# Reading the interface of a minibinder on an EVE domain-containing protein

The target is an EVE domain-containing protein from Thermococcus.

Target sequence: MGSLAKYWIETSGPPTIDYIGKILVSPADKGYWKNMEKVSKGDIVYHYITSKGPEPVRRSFIGKSTVKEPAVQYDLDGMLDYVQSIIGENWDSRWEEFAKNRWGDYETFYIVELENFQRFSPPIPLKILKGVFRPTPMYLRSAPMKLVTMLEKGI

Starting minibinder sequence: MDEKDKKLIETVISIIAKEYKEAKETVKNFSKDLKDYYEETKEITLDDVYQIFQKNSIGNDKEFNKVFEKIKKELNQ

Predicted starting complex, target first:
Amino acid sequence: MGSLAKYWIETSGPPTIDYIGKILVSPADKGYWKNMEKVSKGDIVYHYITSKGPEPVRRSFIGKSTVKEPAVQYDLDGMLDYVQSIIGENWDSRWEEFAKNRWGDYETFYIVELENFQRFSPPIPLKILKGVFRPTPMYLRSAPMKLVTMLEKGI
Amino acid sequence: MDEKDKKLIETVISIIAKEYKEAKETVKNFSKDLKDYYEETKEITLDDVYQIFQKNSIGNDKEFNKVFEKIKKELNQ
Repeated sequence: MGSLAKYWIETSGPPTIDYIGKILVSPADKGYWKNMEKVSKGDIVYHYITSKGPEPVRRSFIGKSTVKEPAVQYDLDGMLDYVQSIIGENWDSRWEEFAKNRWGDYETFYIVELENFQRFSPPIPLKILKGVFRPTPMYLRSAPMKLVTMLEKGI
Repeated sequence: MDEKDKKLIETVISIIAKEYKEAKETVKNFSKDLKDYYEETKEITLDDVYQIFQKNSIGNDKEFNKVFEKIKKELNQ
């Protein structure tokens, strides 16, 4: 009998859009990001894009991923190297500048590896999820089952 | 903008700027995140403020809780 998968919401915008569905990335050692420690292999992550994202995906869920590997810890340079390896030829200094400016004082970082990204076609906009989903400031949080049910049916 | 939300945002930013005037990058980051979040949702609660500050704070939780109580008192909560 297998374990039950948990359901998560990742909230992303530029510059982190470039690796959506590939990894989750955060600092460690602060309560704001503690849910990164709770992610298990086989969990499902729904990807919400903020108003800072481009049309037609802004303010929408764009798809879901499965957790391939739970959180692994890296130092700053190790995390930057990993992210660069994921983004590849599309790497630019915007993400590195963002990370160093916002996260430069952290010593450790979590990276969760994702797989099997499944894009919603079309994206599922926030406006039809009112009453079921309210965005919060949290990077990664548990998905309410009412929301999961709606996202899996395609509304 | 709802007048209640405007008062909350202005009060919070004012208090944070005063309490952290020696940490200008923290104030800048907090203010940006707060405004971005409000643009995202068109609503905001004190719990949201707590989460945004926890994300951006340099100090320990005890120091933050003192500032957070001042915010609550100023908003008559």

Structures and outcomes alike are computed here: each result is a predicted shift in binding, not one observed in an experiment.

## Helix 2, facing Lys52, Arg59 and Arg102

Q: The baseline is the best design so far, and at first that is the starting design. Trial 1 makes K32R + D36R, both in the binder's helix 2. One substitution keeps a positive charge and the other turns a negative charge positive. What happens?

A: The pair is computed to be very unfavorable, and the baseline stays as it is. In the baseline, the binder's Asp36 packs against the target's Lys52 and forms a salt bridge with it, while the binder's Lys32 sits near the target's Arg102, a like charge. The model finds no trustworthy placement for the variant, so its new contacts can't be read. A likely reason is that Arg36 would set positive against positive at Lys52, though the trial does not separate the two changes.

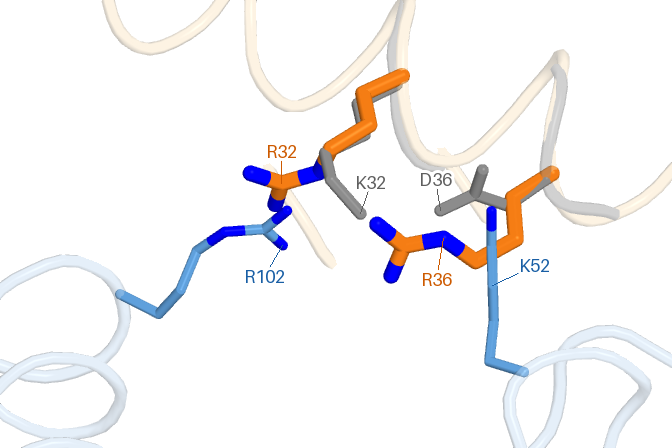
K32R + D36R laid onto the earlier design's pose, with the old side chains gray, the new ones orange, and the target's Lys52 and Arg102 blue. In every panel, a dashed line is a polar contact in that particular model; the text counts only contacts that most of the models share.

Q: Trial 2 pairs K32R with E40N. Position 40 is also in helix 2, and asparagine is shorter than glutamate and carries no charge. Does the interface tolerate it?

A: This variant is predicted to bind far worse, so neither substitution is kept. The binder's Glu40 is a busy residue: its side chain hydrogen-bonds to the target's Tyr48 and Ser51 and to the backbone of Ser51, and it packs on Tyr48, Thr50 and Pro135. Its own backbone also hydrogen-bonds to Arg59. No reliable pose emerges for the variant. Losing the acid at 40 may be what hurts, but K32R is present too.

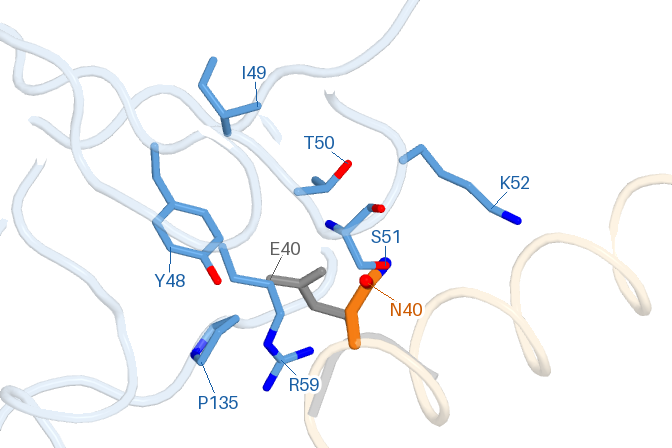
K32R + E40N laid onto the earlier design's pose, near the target's Tyr48, Ser51, Arg59 and Pro135.

Q: Trial 3 is D36E + E40V. Position 36 keeps its negative charge on a longer side chain, while position 40 becomes nonpolar. Is that a better trade?

A: No: the pair is computed to be far less favorable than the baseline, which is unchanged. Glutamate at 36 could in principle still pair with the target's Lys52, but valine at 40 cannot make the side-chain hydrogen bonds that Glu40 makes to Tyr48 and Ser51. That loss is the more plausible cause, although the model gives no dependable pose to check it against.

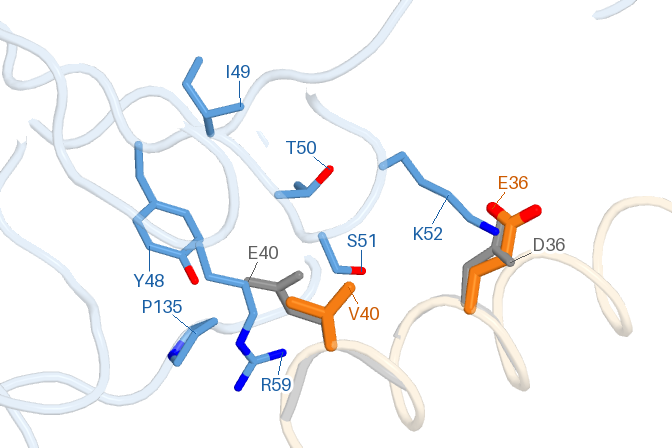
D36E + E40V laid onto the earlier design's pose, near the target's Tyr48, Ser51, Lys52 and Arg59.

Q: Trial 4 makes E39F + E40Q, neighbors in helix 2. One swaps an acid for a large aromatic ring; the other keeps nearly the same shape but drops the charge. How does the design fare?

A: It is predicted to bind far worse, and the baseline still has both glutamates. Glu39 only grazes the target's Arg59, whereas Glu40 holds the contacts with Tyr48, Thr50, Ser51 and Pro135. With the variant's position left uncertain, the contacts cannot say which change matters more. Both remove a negative charge close to Arg59, which may be the common problem.

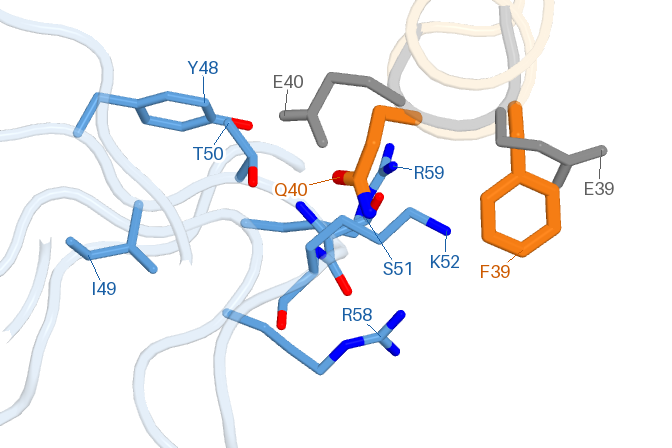
E39F + E40Q laid onto the earlier design's pose, near the target's Tyr48, Ser51, Lys52 and Arg59.

## Helix 2 and helix 3, from Tyr48 to Met138

Q: Trial 5 makes Q51L in helix 3 and L75A in helix 4. The first replaces a polar side chain with a nonpolar one; the second trims a residue that has no steady contact with the target. What does the pair do?

A: It is predicted to bind better, and both substitutions join the baseline. Residue 51 packs on the target's Pro137 and Met138 before and after the change, and the binder's Tyr37 now also packs on Pro135. Leucine probably suits these nonpolar neighbors better than glutamine does. The share owed to L75A is unknown.

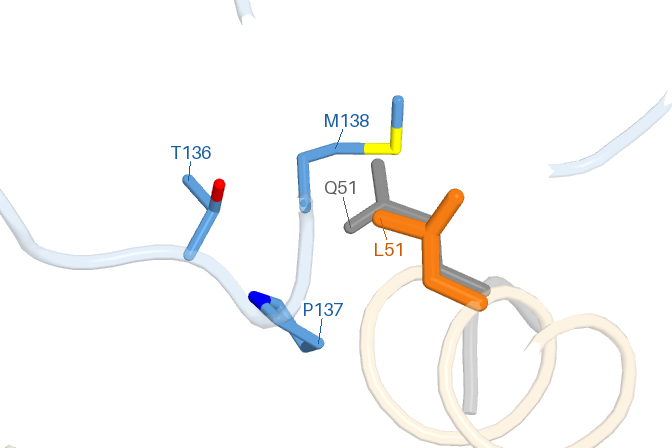
Q51L beside the target's Thr136, Pro137 and Met138.

Q: Trial 6 makes E25Q + E40K, both in helix 2. Position 25 loses its negative charge, and position 40 swaps its negative charge for a positive one. Where does that lead?

A: The combination is computed to be very unfavorable, and the baseline keeps Glu25 and Glu40. Glu25 has only a marginal contact with the target's Asn101, so little is visibly at stake there. Glu40 has its full set of contacts to lose, and lysine would bring a positive charge near the target's Arg59. That clash of charge is a reasonable suspect, but the variant has no confident placement and the pair is not separated here.

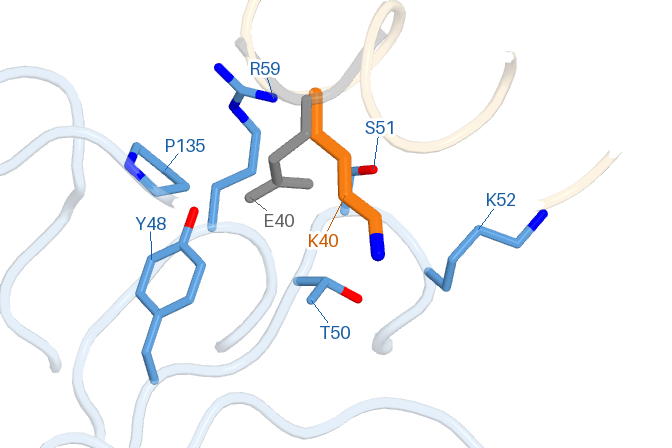
E25Q + E40K laid onto the earlier design's pose, showing position 40 near the target's Tyr48, Ser51, Arg59 and Pro135.

Q: Trial 7 makes a single substitution, E40D. The acid stays, but its side chain is shorter. Does length matter?

A: Hardly, by this prediction: binding comes out about the same, and the baseline keeps Glu40. Asp40 still hydrogen-bonds to the target's Tyr48 and to the backbone of Ser51, and its own backbone still reaches Arg59. It gives up the hydrogen bond to the Ser51 side chain and the packing on Pro135, while the binder's Glu39 gains a salt bridge with Lys52. Keeping the negative charge probably explains why so much survives.

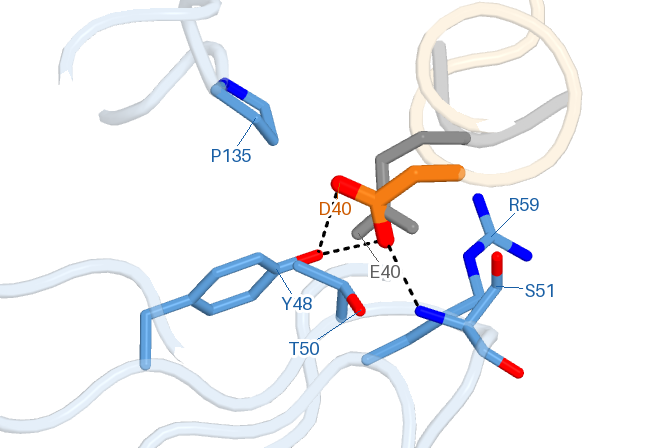
E40D near the target's Tyr48, Thr50, Ser51, Arg59 and Pro135.

Q: Trial 8 makes E43R in the loop after helix 2 and L51K in helix 3. Both put a positive charge where there was none. What is the effect?

A: The pair is predicted to bind worse, and neither change is carried forward. Glu43 forms a salt bridge with the target's Arg134; Arg43 still packs there, but now as a like charge. Lys51 keeps touching Pro137 and Met138. Elsewhere, Tyr37 loses its packing on Pro135 and Glu40 its packing on Tyr48. Repulsion at Arg134 is a likely contributor, though lysine at 51 may share the blame.

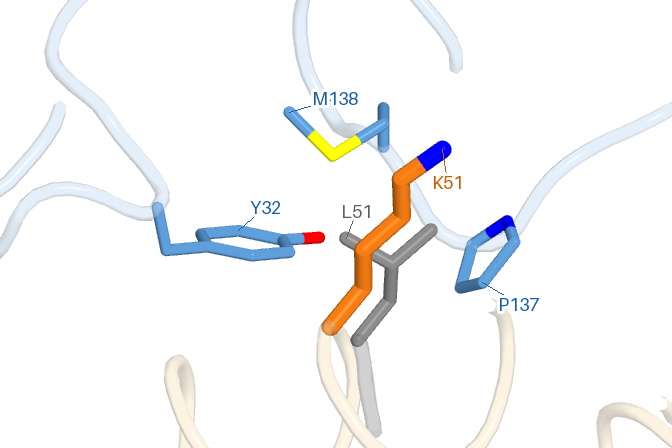
L51K near the target's Tyr32, Pro137 and Met138.

## From Asn101 to Tyr32 and Trp33

Q: Trial 9 returns to E25Q, this time alone. What does the neutral side chain do at the start of helix 2?

A: By itself it is computed to be favorable, and Gln25 enters the baseline. Where Glu25 made only a marginal contact, Gln25 packs on the target's Asn101, and the binder's Asn29 gains a hydrogen bond to the backbone of Asn101. A neutral polar side chain seems to suit this neutral polar neighbor. The result also shifts suspicion for trial 6 toward E40K.

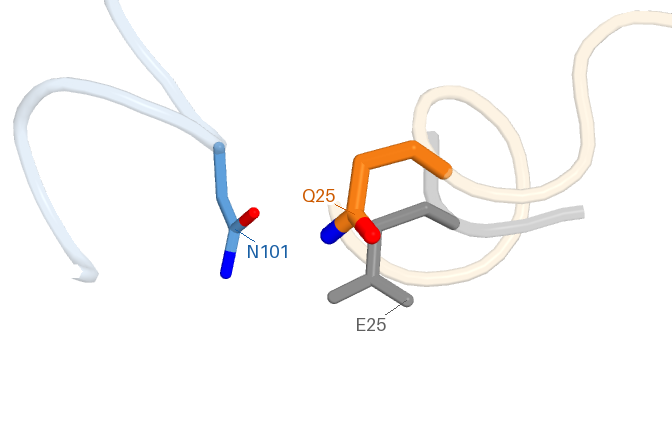
E25Q beside the target's Asn101.

Q: Trial 10 makes D48G + K55R in helix 3. Position 48 loses its side chain and its charge, while position 55 stays positive. Which way does the balance tip?

A: Neither way: the variant is predicted to bind about as well as the baseline, which is retained. Asp48's salt bridge with the target's Arg134 disappears, and Tyr37 loses its hydrogen bonds to Arg134 and to the backbone of Pro135. Against that, Arg55 still packs on Tyr32 and Trp33 and adds a backbone hydrogen bond to Tyr106, while Glu40 gains a salt bridge with Arg59. These gains may offset the losses.

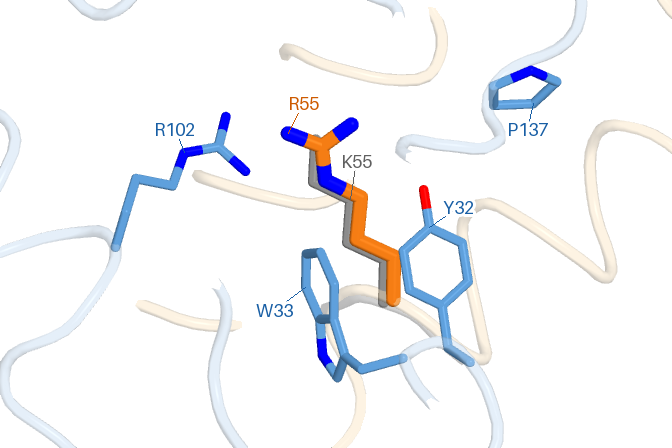
K55R near the target's Tyr32, Trp33, Arg102 and Pro137.

Q: Trial 11 makes K55M in helix 3 and S57E in the loop that follows. Position 55 gives up its positive charge, and position 57 takes on a negative one. Can the interface absorb both?

A: Apparently not: the pair is computed to be far worse than the baseline, which keeps Lys55 and Ser57. Lys55 packs on the target's Tyr32 and Trp33 and lies near the like-charged Arg102, and the backbone of Ser57 hydrogen-bonds to Lys30. Neither contact clearly accounts for so large a drop, and the model does not settle on a pose that might explain it.

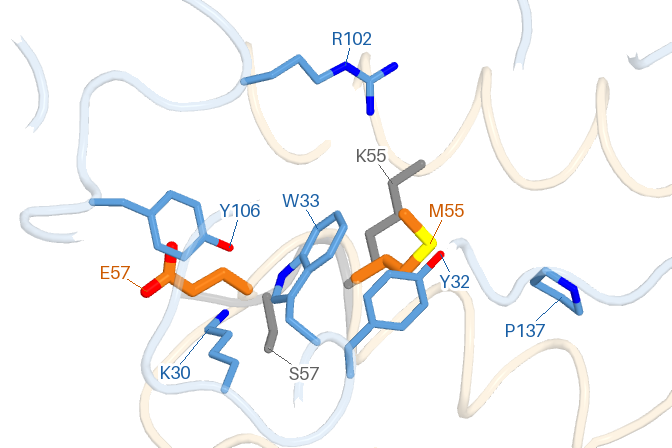
K55M + S57E laid onto the earlier design's pose, near the target's Lys30, Tyr32, Trp33 and Arg102.

Q: Trial 12 is a lone substitution, E40M. Methionine is long and flexible like glutamate, but nonpolar and uncharged. Is length enough?

A: It is not, on this prediction: the variant is expected to bind far worse, and Glu40 stays. With no second substitution to share the result, the change at 40 accounts for it. Methionine cannot replace the acid's hydrogen bonds to the target's Tyr48 and Ser51, which is the probable reason, even though the variant's own pose remains unresolved.

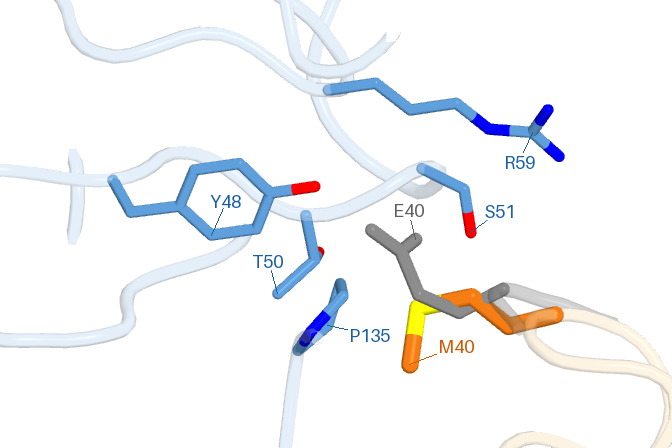
E40M near the target's Tyr48, Thr50, Ser51, Arg59 and Pro135.

## Helix 2 at Arg59 and Pro135, and the helices behind

Q: Trial 13 makes Y37H + E40D in helix 2. A large aromatic side chain becomes a smaller one, and the shorter acid returns at 40. What does the combination give?

A: It is predicted to bind better, and His37 and Asp40 enter the baseline. His37 gives up Tyr37's hydrogen bonds to the target's Arg134 and to the backbone of Pro135, but keeps the packing on Thr136 and Pro137. Asp40 holds its hydrogen bonds to Tyr48 and the backbone of Ser51 and gains a salt bridge with Arg59, which may outweigh what is lost. E40D alone made little difference in trial 7, so Y37H may matter, but it is never tested alone.

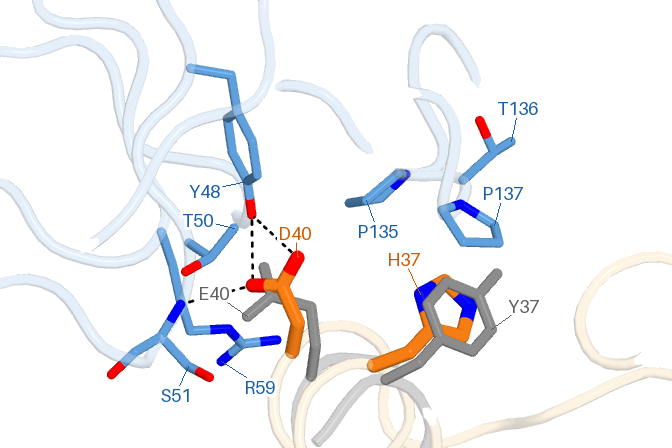
Y37H + E40D near the target's Tyr48, Ser51, Arg59, Pro135 and Pro137.

Q: Trial 14 makes K4A in helix 1 and T41A in helix 2. Both leave a small, nonpolar side chain; only position 41 touches the target. Does trimming help?

A: The pair is computed to be favorable, and both alanines are carried forward. Ala41 still packs on the target's Pro135, as Thr41 does, and the binder's Lys42 now packs on Arg59. A small nonpolar residue may simply be a comfortable neighbor for proline. Lys4 has no steady contact with the target, so the contacts are silent on what K4A adds.

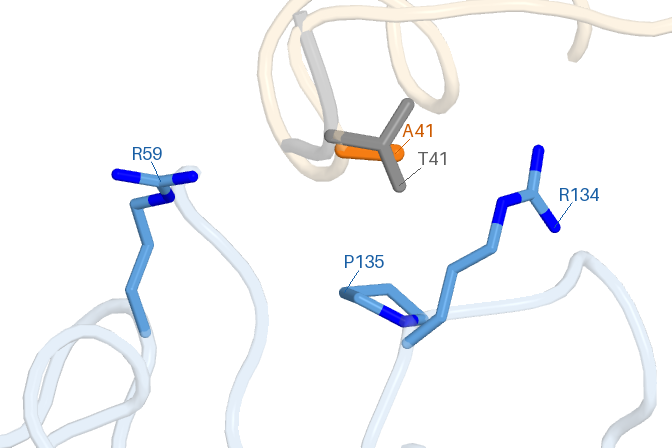
T41A near the target's Arg59, Arg134 and Pro135.

Q: Trial 15 makes I52V in helix 3 and K62A in helix 4. Position 52 becomes slightly smaller but stays nonpolar, and position 62 does not steadily touch the target. Is there a difference?

A: None worth noting: predicted binding is about the same, and the baseline keeps Ile52 and Lys62. Both isoleucine and valine pack on the target's Pro137, so their similar nonpolar character probably explains the flat result.

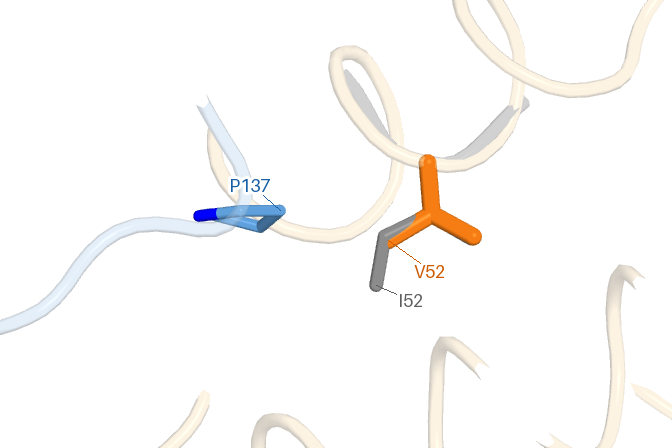
I52V beside the target's Pro137.

Q: Trial 16 makes I15V in helix 1 and V67A in helix 4. Both shrink nonpolar side chains that have no steady contact with the target. Does the interface notice?

A: Barely, if at all: the variant is predicted to bind much like the baseline, which keeps Ile15 and Val67. No contact with the target is present at either position before or after, which fits the result.

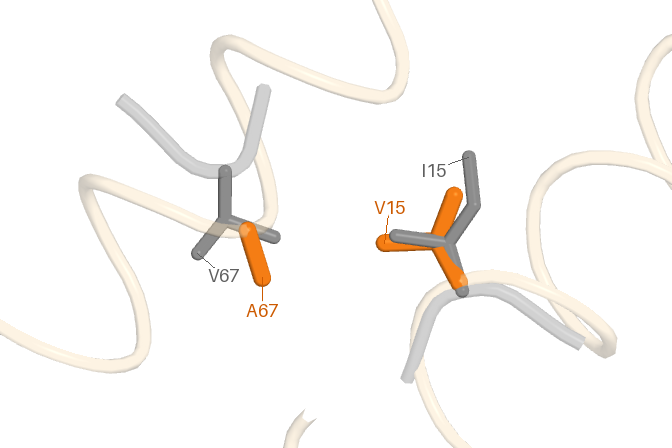
I15V + V67A, with no target residue close enough to be drawn.

## The final design

The overall best is the baseline left by trial 14. It carries Q51L + L75A, E25Q, Y37H + E40D and K4A + T41A, and is predicted to bind far better than the starting design.

Final minibinder sequence: MDEADKKLIETVISIIAKEYKEAKQTVKNFSKDLKDHYEDAKEITLDDVYLIFQKNSIGNDKEFNKVFEKIKKEANQ

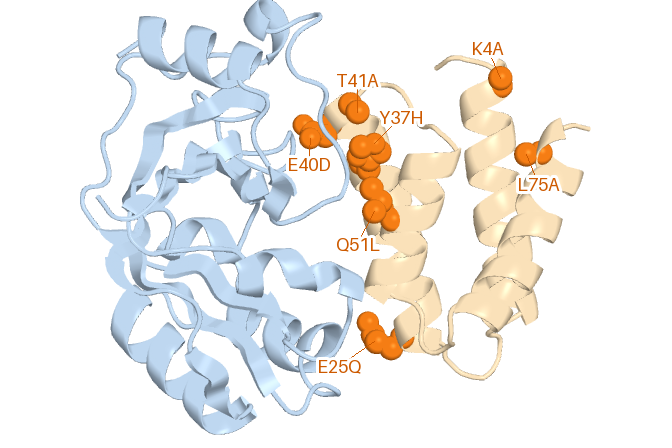
The whole final complex, with the target pale blue, the binder pale orange, and the side chains that differ from the start as orange spheres.

## What this target wants from a binder

The predictions favor an acid at position 40 above all. Aspartate and glutamate both work there, beside the target's Tyr48, Ser51 and Arg59. Methionine alone is predicted to be far worse, and so are asparagine, valine, glutamine and lysine, though each of those came with a second substitution.

The target's face is rich in positive charge, and acids on the binder answer it: Asp33 at Arg102, Asp36 at Lys52, Glu43 and Asp48 at Arg134. The trials that put arginine at 36 or 43 fared badly, but never with that change alone. Asp33 was not varied, and losing Asp48 alongside K55R cost nothing overall. Adding positive charge near these residues is the thing to avoid, with one exception: Lys55 sits near Arg102 while packing on Tyr32 and Trp33, and arginine there appears tolerated.

Around Pro135, Pro137 and Met138, the predictions favor nonpolar side chains: leucine at 51, isoleucine or valine at 52, and a small alanine at 41. The support for 41 and 51 comes from paired substitutions. Histidine at 37 is favored only together with Asp40. Near Asn101, a neutral glutamine at 25 is the clearest single gain.